Shaping a nanobody against a bacterial peptidase

The target was a peptidase from the Pseudomonadota, or possibly one domain of it. Its site was a patch of strands carrying greasy side chains, bordered by loops and an arginine-rich stretch near the end of the chain.

The target sequence: MSACAGSEPFALQVIGNSMMPEFPDGCIVIIEPDGVIKDGSYVVADTDEEVLLRRARTDGNKWWLEALEPGHPDIPSPGPTSMRGLVIQRAGRRRKDRKYYL

The starting binder, a 117-residue nanobody: QVQLQESGGGLVQPGGSLRLSCAASGSITSGYLPGWYRQAPGKQREPVAISESEGRTYYAEPVKGRFTISRDNAQNKVYLQMNSLKPEDTAVYYCWLLNLETAKLSWGQGTQVTVSS

Predicted complex (target, then binder):
């Protein structure tokens, strides 16, 4: 199959504080659509209402999406195939803004 | 929208060297983060080297000490010097440019590097 459709990593800018301190408002994340998602992976996922950056969690049977800031309810997830991809990089101007999740 | 074109790929024997070049259609200023990714057959595209601001550089562990990224802002070019090449470096290498102000990401079309005896 040709590799040009849907496989290319892309960037998103984070909005809001739900993933503080790891992903501050305004930071840029690079998403690998075909990344291997495990318990604790940071992911971009669709929900009924919006596209969110979250920590994917599993107990081996079920998946859910969790914010890092308190006060955000967990969101049930069908699992990795319903997620847009794995965060592999946080990008930014300063060294403290940059991190590689490989 | 900045357009990127890679060159310099080819076939090389193990232990050899190649220098990849990436020409950008517009100015590469401090607001851009240029780099190189690669994708081996059947694998995910992965970062190789990223020329970060403040003169710092990220290198993936398998290439540290062997690859060097550099840039020539006057000519709007980014380079990847690849030394001590190994068969596991065989991949399509993609130039990569992130606009830190807009979060827009640009990719080149890729250049094939094959390391084989």
């Amino acid at each position: 199959m040709s590799a040009c459709a849907g496989s290319e990593p892309f960037a998103l800018q984070v909005i809001g504080n739900s993933m503080m301190p790891e992903f501050p408002d305004g930071c840029i994340v690079i998403i690998e659509p075909d990344g291997v998602i495990k318990d604790g992976s940071y992911v971009v996922a669709d929900t009924d209402e919006e596209v969110l950056l979250r920590r994917a969690r599993t107990d081996g049977n079920k998946w859910w999406l969790e914010a890092l800031e308190p006060g955000h309810p967990d969101i049930p997830s069908p699992g990795p195939t319903s997620m847009r991809g794995l965060v592999i990089q946080r990008a930014g101007r300063r060294r403290k803004d940059r991190k590689y999740y490989l | 929208q900045v357009q990127l074109q890679e060159s310099g790929g080819g076939l090389v024997q193990p232990g050899g060297s190649l220098r990849l070049s990436c020409a950008a259609s517009g100015s590469i200023t401090s607001g851009y983060l240029p780099g190189w990714y690669r994708q081996a057959p059947g694998k995910q595209r992965e970062p190789v080297a990223i020329s970060e601001s403040e003169g710092r550089t990220y290198y993936a562990e398998p290439v540290k000490g062997r690859f060097t990224i550099s840039r020539d802002n006057a000519q709007n070019k980014v380079y990847l010097q690849m030394n001590s090449l190994k068969p596991e470096d065989t991949a399509v290498y993609y130039c990569w440019l992130l606009n830190l102000e807009t979060a827009k990401l640009s990719w080149g079309q890729g250049t094939q590097v094959t390391v084989s005896s």

Residues are numbered sequentially along each chain, not by an antibody scheme. Every structure and every effect on binding here came from a computer prediction, and none was measured.

In the starting model, the binder's CDR3 loop laid L98, A103 and L105 against the target's strands, where I28, I30, F10 and A11 were exposed, while its L100 rested on the target's G92 and R93. CDR2 met the target's R95, R98 and Y100, and the binder's framework added contacts such as W107 against the target's E8 and P9. Each step made one or two swaps in the running best and was judged against it.

The first step swapped A to V at position 103 in CDR3, and was predicted to be harmless. The alanine had touched the target's I28, and valine also reached A11, L12 and Q13. Meanwhile the binder's L98 lost its hold on I28, so the gain may have been cancelled out. The starting design remained the running best.

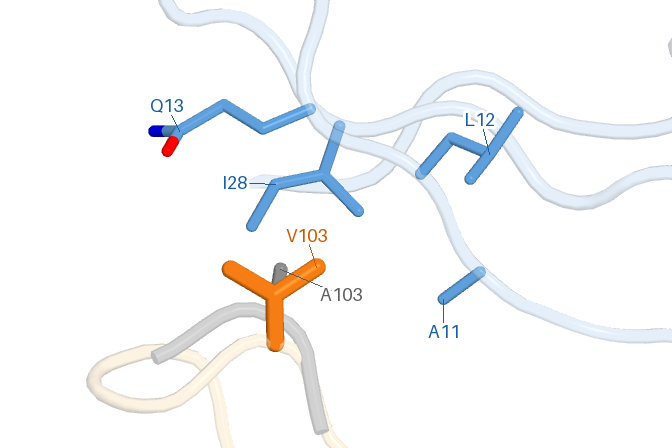
A to V at position 103 beside the target's A11, L12, Q13 and I28, with the old side chain gray, the new one orange and target residues blue. These views use one predicted model apiece and draw its polar contacts as dashes; some don't hold up in repeat predictions, and the text doesn't count them.

Next came S to N at position 53 with L to F at position 98, a pair predicted to be very harmful. In CDR2, the serine had hydrogen bonded to the target's R98 and the backbone of R93, and in CDR3 the leucine had leaned on I28. The variant could not be placed reliably on the target. Both replacements were larger, and either might have crowded its neighbours.

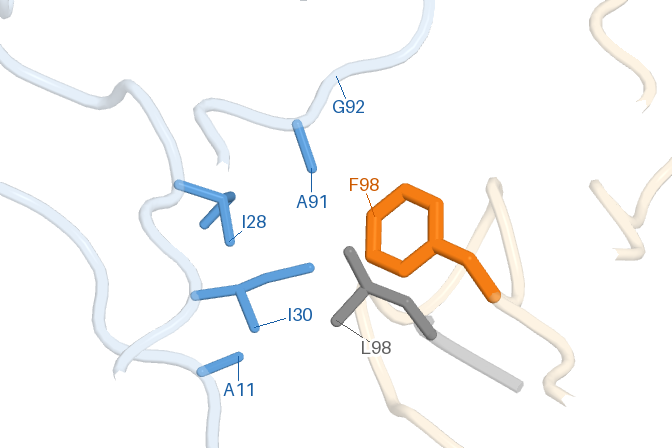
L to F at position 98, with the target's A11, I28, I30, A91 and G92.

Swapping E to Q at position 52 and S to E at position 53 was predicted to be harmful. The binder's E52 had formed a salt bridge with the target's R98 and a hydrogen bond with Y100. Glutamine has a similar shape but no charge, and moving the acid one place along apparently did not compensate, though the model was too uncertain to show new contacts.

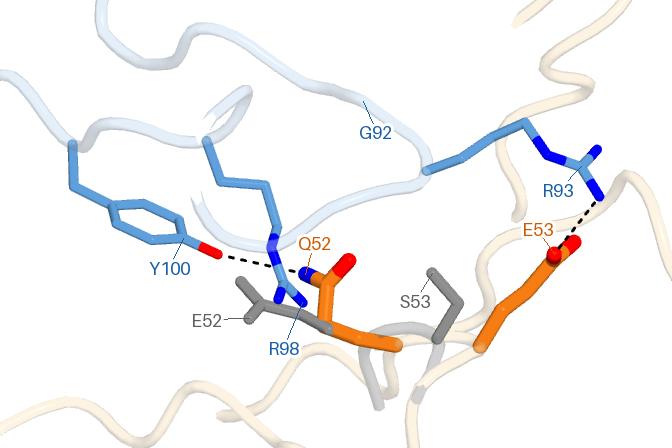
E to Q at position 52 and S to E at position 53, near the target's R93, R98 and Y100.

L to Q at position 100, made alone, was predicted to be very harmful. This CDR3 leucine had lain against the target's G92 and R93, and with glutamine no dependable binding arrangement emerged. Glycine leaves its backbone exposed and arginine has a long hydrocarbon stem, so this spot may suit a greasy side chain better than a polar one.

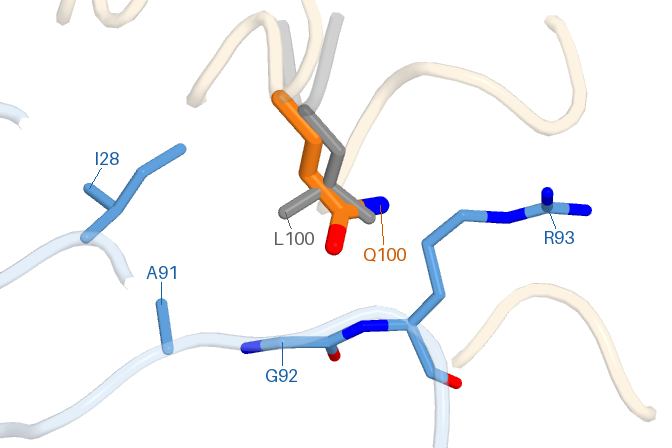
L to Q at position 100, with the target's I28, A91, G92 and R93.

The following step combined Y to W at position 58 with K to E at position 104, and was predicted to be helpful. In CDR2, the tyrosine had rested on the target's Y100, and the broader tryptophan covered both Y100 and L102. The binder's W96 also picked up the target's Q89. Position 104 made no lasting contact either way, although an acid might suit an arginine-rich site. The wider ring was the more visible explanation, but the swaps were not tested apart. Both entered the running best.

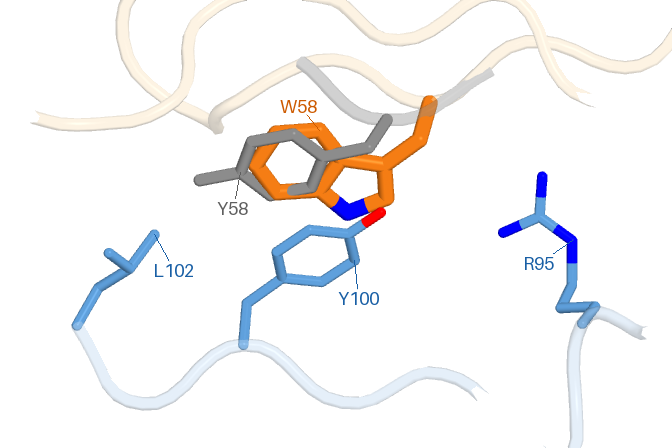
Y to W at position 58, with the target's R95, Y100 and L102.

L to K at position 98 together with L to Y at position 105 was predicted to be very harmful. These leucines had covered the target's strands, the first at I28 and the second at F10 and A11. The variant's position on the target was uncertain. A charge against a greasy surface and a bulky ring in a leucine's place were both plausible causes.

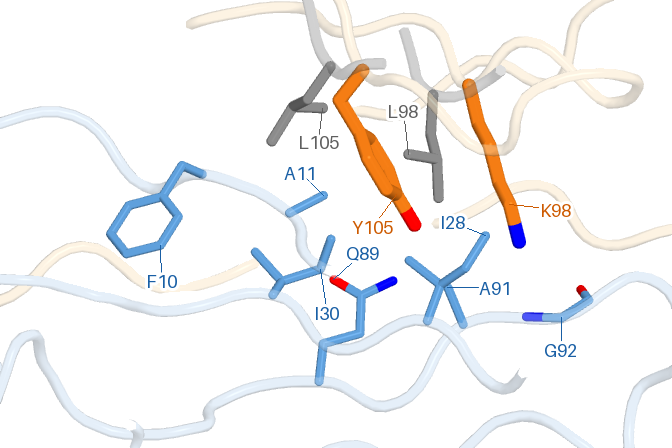
L to K at position 98 and L to Y at position 105, laid onto the earlier design's pose near the target's F10, A11, I28 and I30.

G to W at position 31 and L to F at position 105 were predicted to do great harm as a pair. The glycine, in CDR1, had only grazed the target's R93, while the leucine had sat on F10 and A11. Both swaps added bulk, and with no trustworthy model of the complex, this step could not separate their effects.

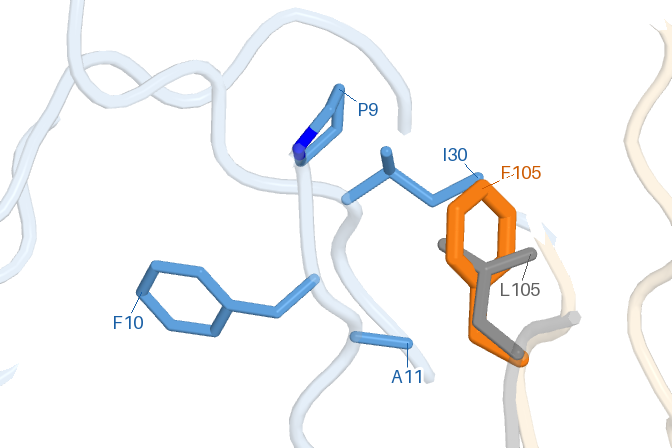
L to F at position 105, with the target's P9, F10, A11 and I30.

Another step paired L to V at position 100 with A to N at position 103. It was predicted to be very harmful, and gave no settled arrangement. Valine is greasy but shorter than leucine, so it may have fallen short of the target's G92 and R93. Asparagine, for its part, put a polar group where alanine had met the target's I28.

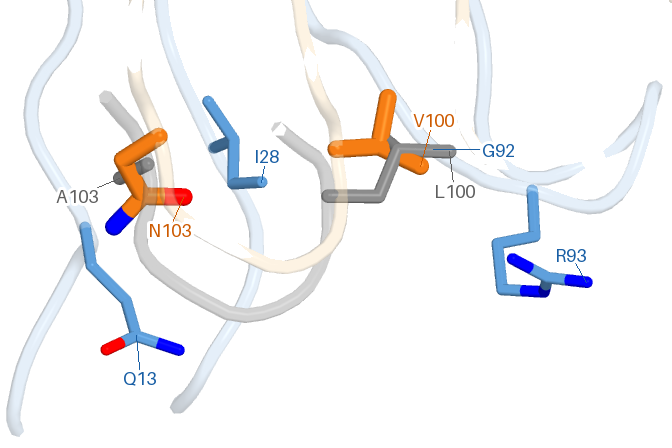
L to V at position 100 and A to N at position 103, near the target's Q13, I28, G92 and R93.

L to F at position 105 was then made by itself, and was predicted to be very harmful. The leucine's fit on the target's F10 and A11 gave way to an uncertain complex, so this swap could have accounted for the earlier loss without the tryptophan at position 31. Phenylalanine is hydrophobic too, which suggested that size and shape were the trouble.

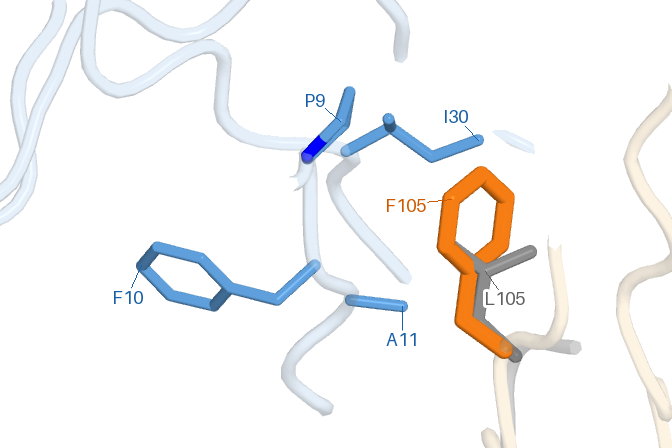
The lone L to F swap at position 105, with the target's P9, F10, A11 and I30.

For L to Y at position 100 with L to W at position 105, the prediction was again very harmful. Rings replaced the leucines that had met the target's G92 and R93 on one side and F10 and A11 on the other. No reliable contacts could be read, but the result agreed with position 105 having little room for an aromatic.

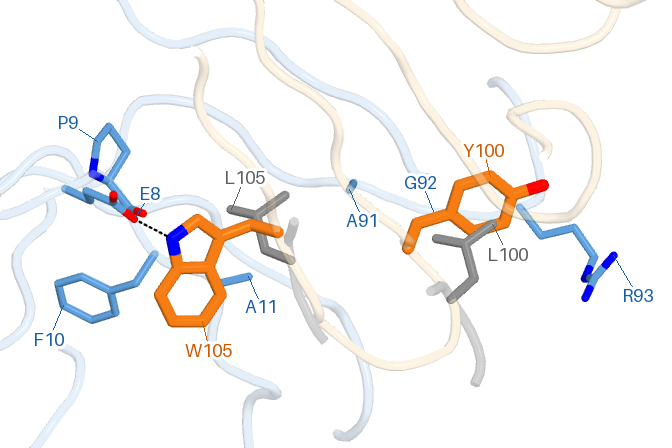
L to Y at position 100 and L to W at position 105, with the target's F10, A11, G92 and R93.

In CDR1, S to T at position 30 and L to P at position 33 were together predicted to be harmful. The serine's faint touch on the target's R93 disappeared. Proline met the target's R98, where leucine had had no steady partner, and the binder's Y32 gained a hydrogen bond to Q89 and contact with A91 and R98. These gains did not explain the outcome, though proline might have strained the loop.

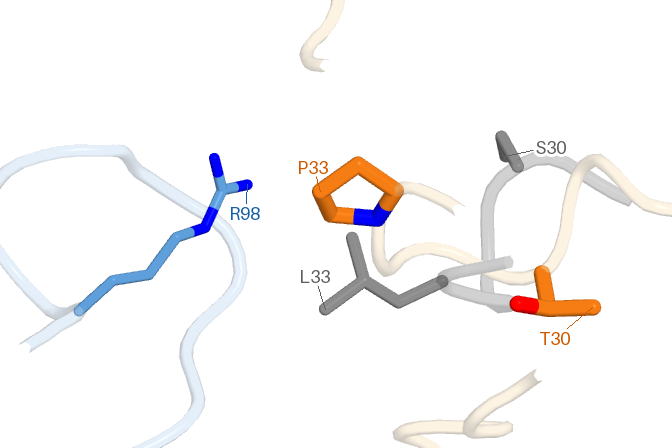
S to T at position 30 and L to P at position 33, with the target's R98.

L to Y at position 98 plus L to W at position 105 was predicted to be very harmful. The leucines had fitted against the target's I28, F10 and A11, and the variant found no convincing place to sit. As before, large rings seemed ill-suited to this strand surface, though the share due to position 98 was unknown.

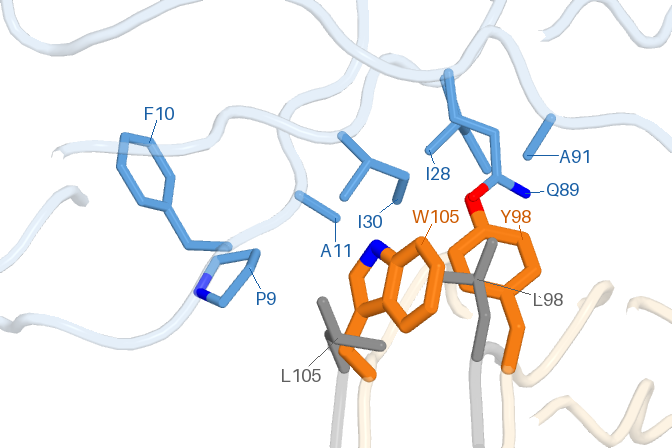
L to Y at position 98 and L to W at position 105, laid onto the earlier design's pose near the target's F10, A11, I28 and I30.

G to N at position 31 with L to M at position 33 was predicted to be helpful. Asparagine hydrogen bonded to the target's R93, which glycine had hardly reached, and flexible methionine settled on A91, a contact leucine had lacked. There were apparent costs: the binder's E101 lost a salt bridge with R93, and its R56 came near the target's like-charged R98. The new CDR1 contacts presumably outweighed them, and both swaps joined the running best.

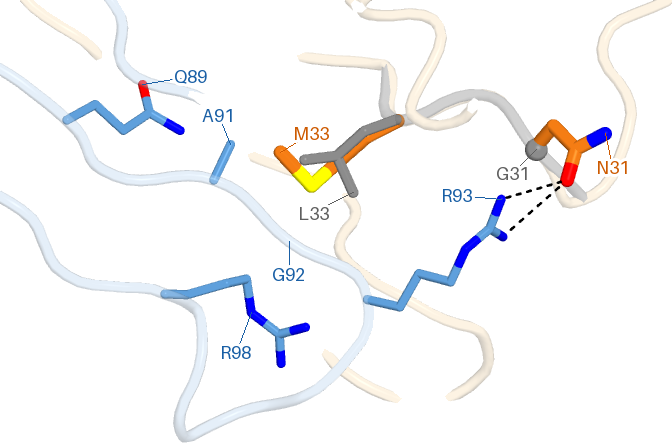
G to N at position 31 and L to M at position 33, with the target's Q89, A91, R93 and R98.

Back in CDR2, E to D at position 52 and S to Q at position 53 were predicted to be very harmful. Aspartate kept the salt bridge to the target's R98 but lost the hydrogen bond to Y100. Glutamine gave up serine's contact with R93 and only brushed R98. The binder's Q44 and W58 also let go of the target's E32 and L102, respectively. Keeping the charge was not enough here, perhaps because glutamate's reach or serine's small size mattered too.

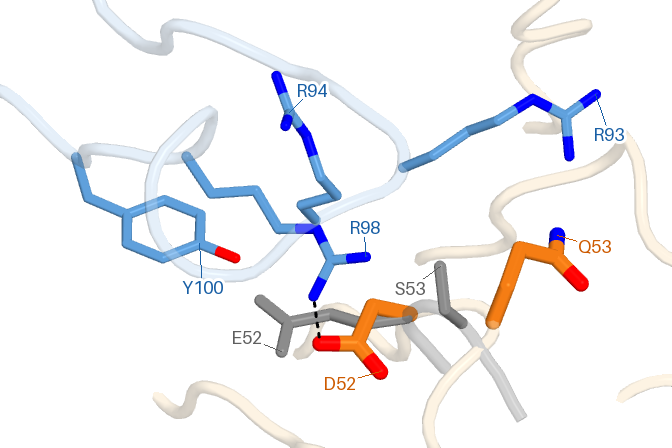
E to D at position 52 and S to Q at position 53, with the target's R93, R94, R98 and Y100.

I to T at position 50 with W to Y at position 96 was predicted to be harmless. Threonine traded isoleucine's packing on the target's Y100 for a hydrogen bond, while tyrosine made weaker contact with Q89 than tryptophan had. The binder's S53 regained its hydrogen bond to the target's R98, and its R45 slipped off E8. Gains and losses seemed to balance, and neither swap was kept.

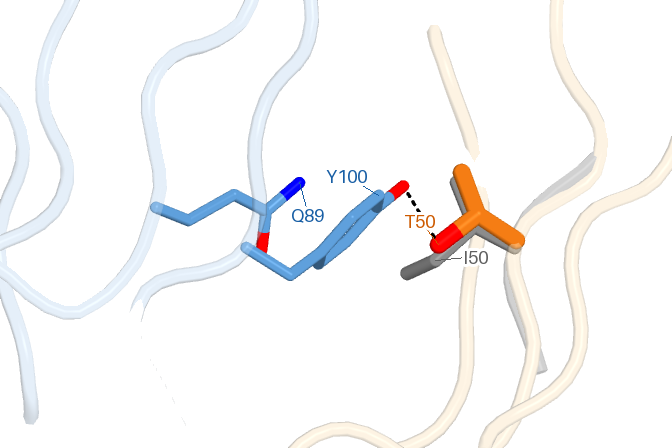
I to T at position 50, with the target's Q89 and Y100.

G to T at position 55, in CDR2, was predicted to be helpful and was kept. Neither residue held a steady contact with the target, yet the binder's Q44 gained contact with the target's D34, and its E52 now packed against Y100. The effect was probably indirect, perhaps a small change in the loop's shape or flexibility.

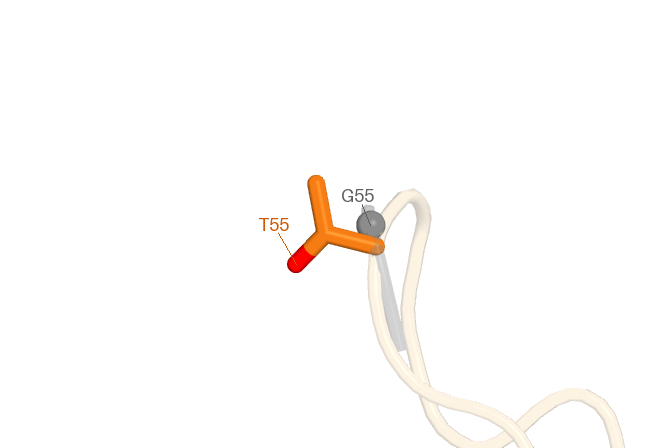
G to T at position 55, with no target residue close enough to be drawn.

That design was the best overall, with a confidently modelled interface and a prediction far better than the start's. It carried G to N at position 31, L to M at 33, G to T at 55, Y to W at 58 and K to E at 104.

The final sequence: QVQLQESGGGLVQPGGSLRLSCAASGSITSNYMPGWYRQAPGKQREPVAISESETRTWYAEPVKGRFTISRDNAQNKVYLQMNSLKPEDTAVYYCWLLNLETAELSWGQGTQVTVSS

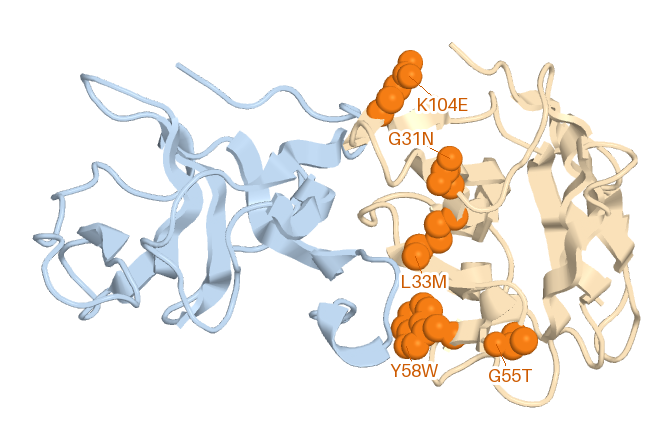
The whole final complex, with the target pale blue, the binder pale orange and the side chains that differ from the start as orange spheres.

For this target, the predictions favored a CDR3 that kept its leucines: L105 on the target's F10, A11 and I30, L100 on G92 and R93, and L98 on I28. The case was firmest at positions 100 and 105, where single swaps cost dearly, while position 103 accepted alanine or valine. Around these, the binder's Y37, R45 and W107 held the target's I88, Q89, E8 and P9, although they were never varied.

Along the arginine-rich stretch, the predictions favored the binder's E52 bridging the target's R98 and Y100, with a small serine beside it. They also favored threonine at position 55 and, each as part of a pair, a broad tryptophan at 58 over the target's Y100 and L102 and an asparagine at 31 bonding to R93. What they argued against was an aromatic ring at binder position 105, glutamine at 100 and, less certainly, any other replacement at 98 or 100, proline at 33, or changing 52 and 53 together.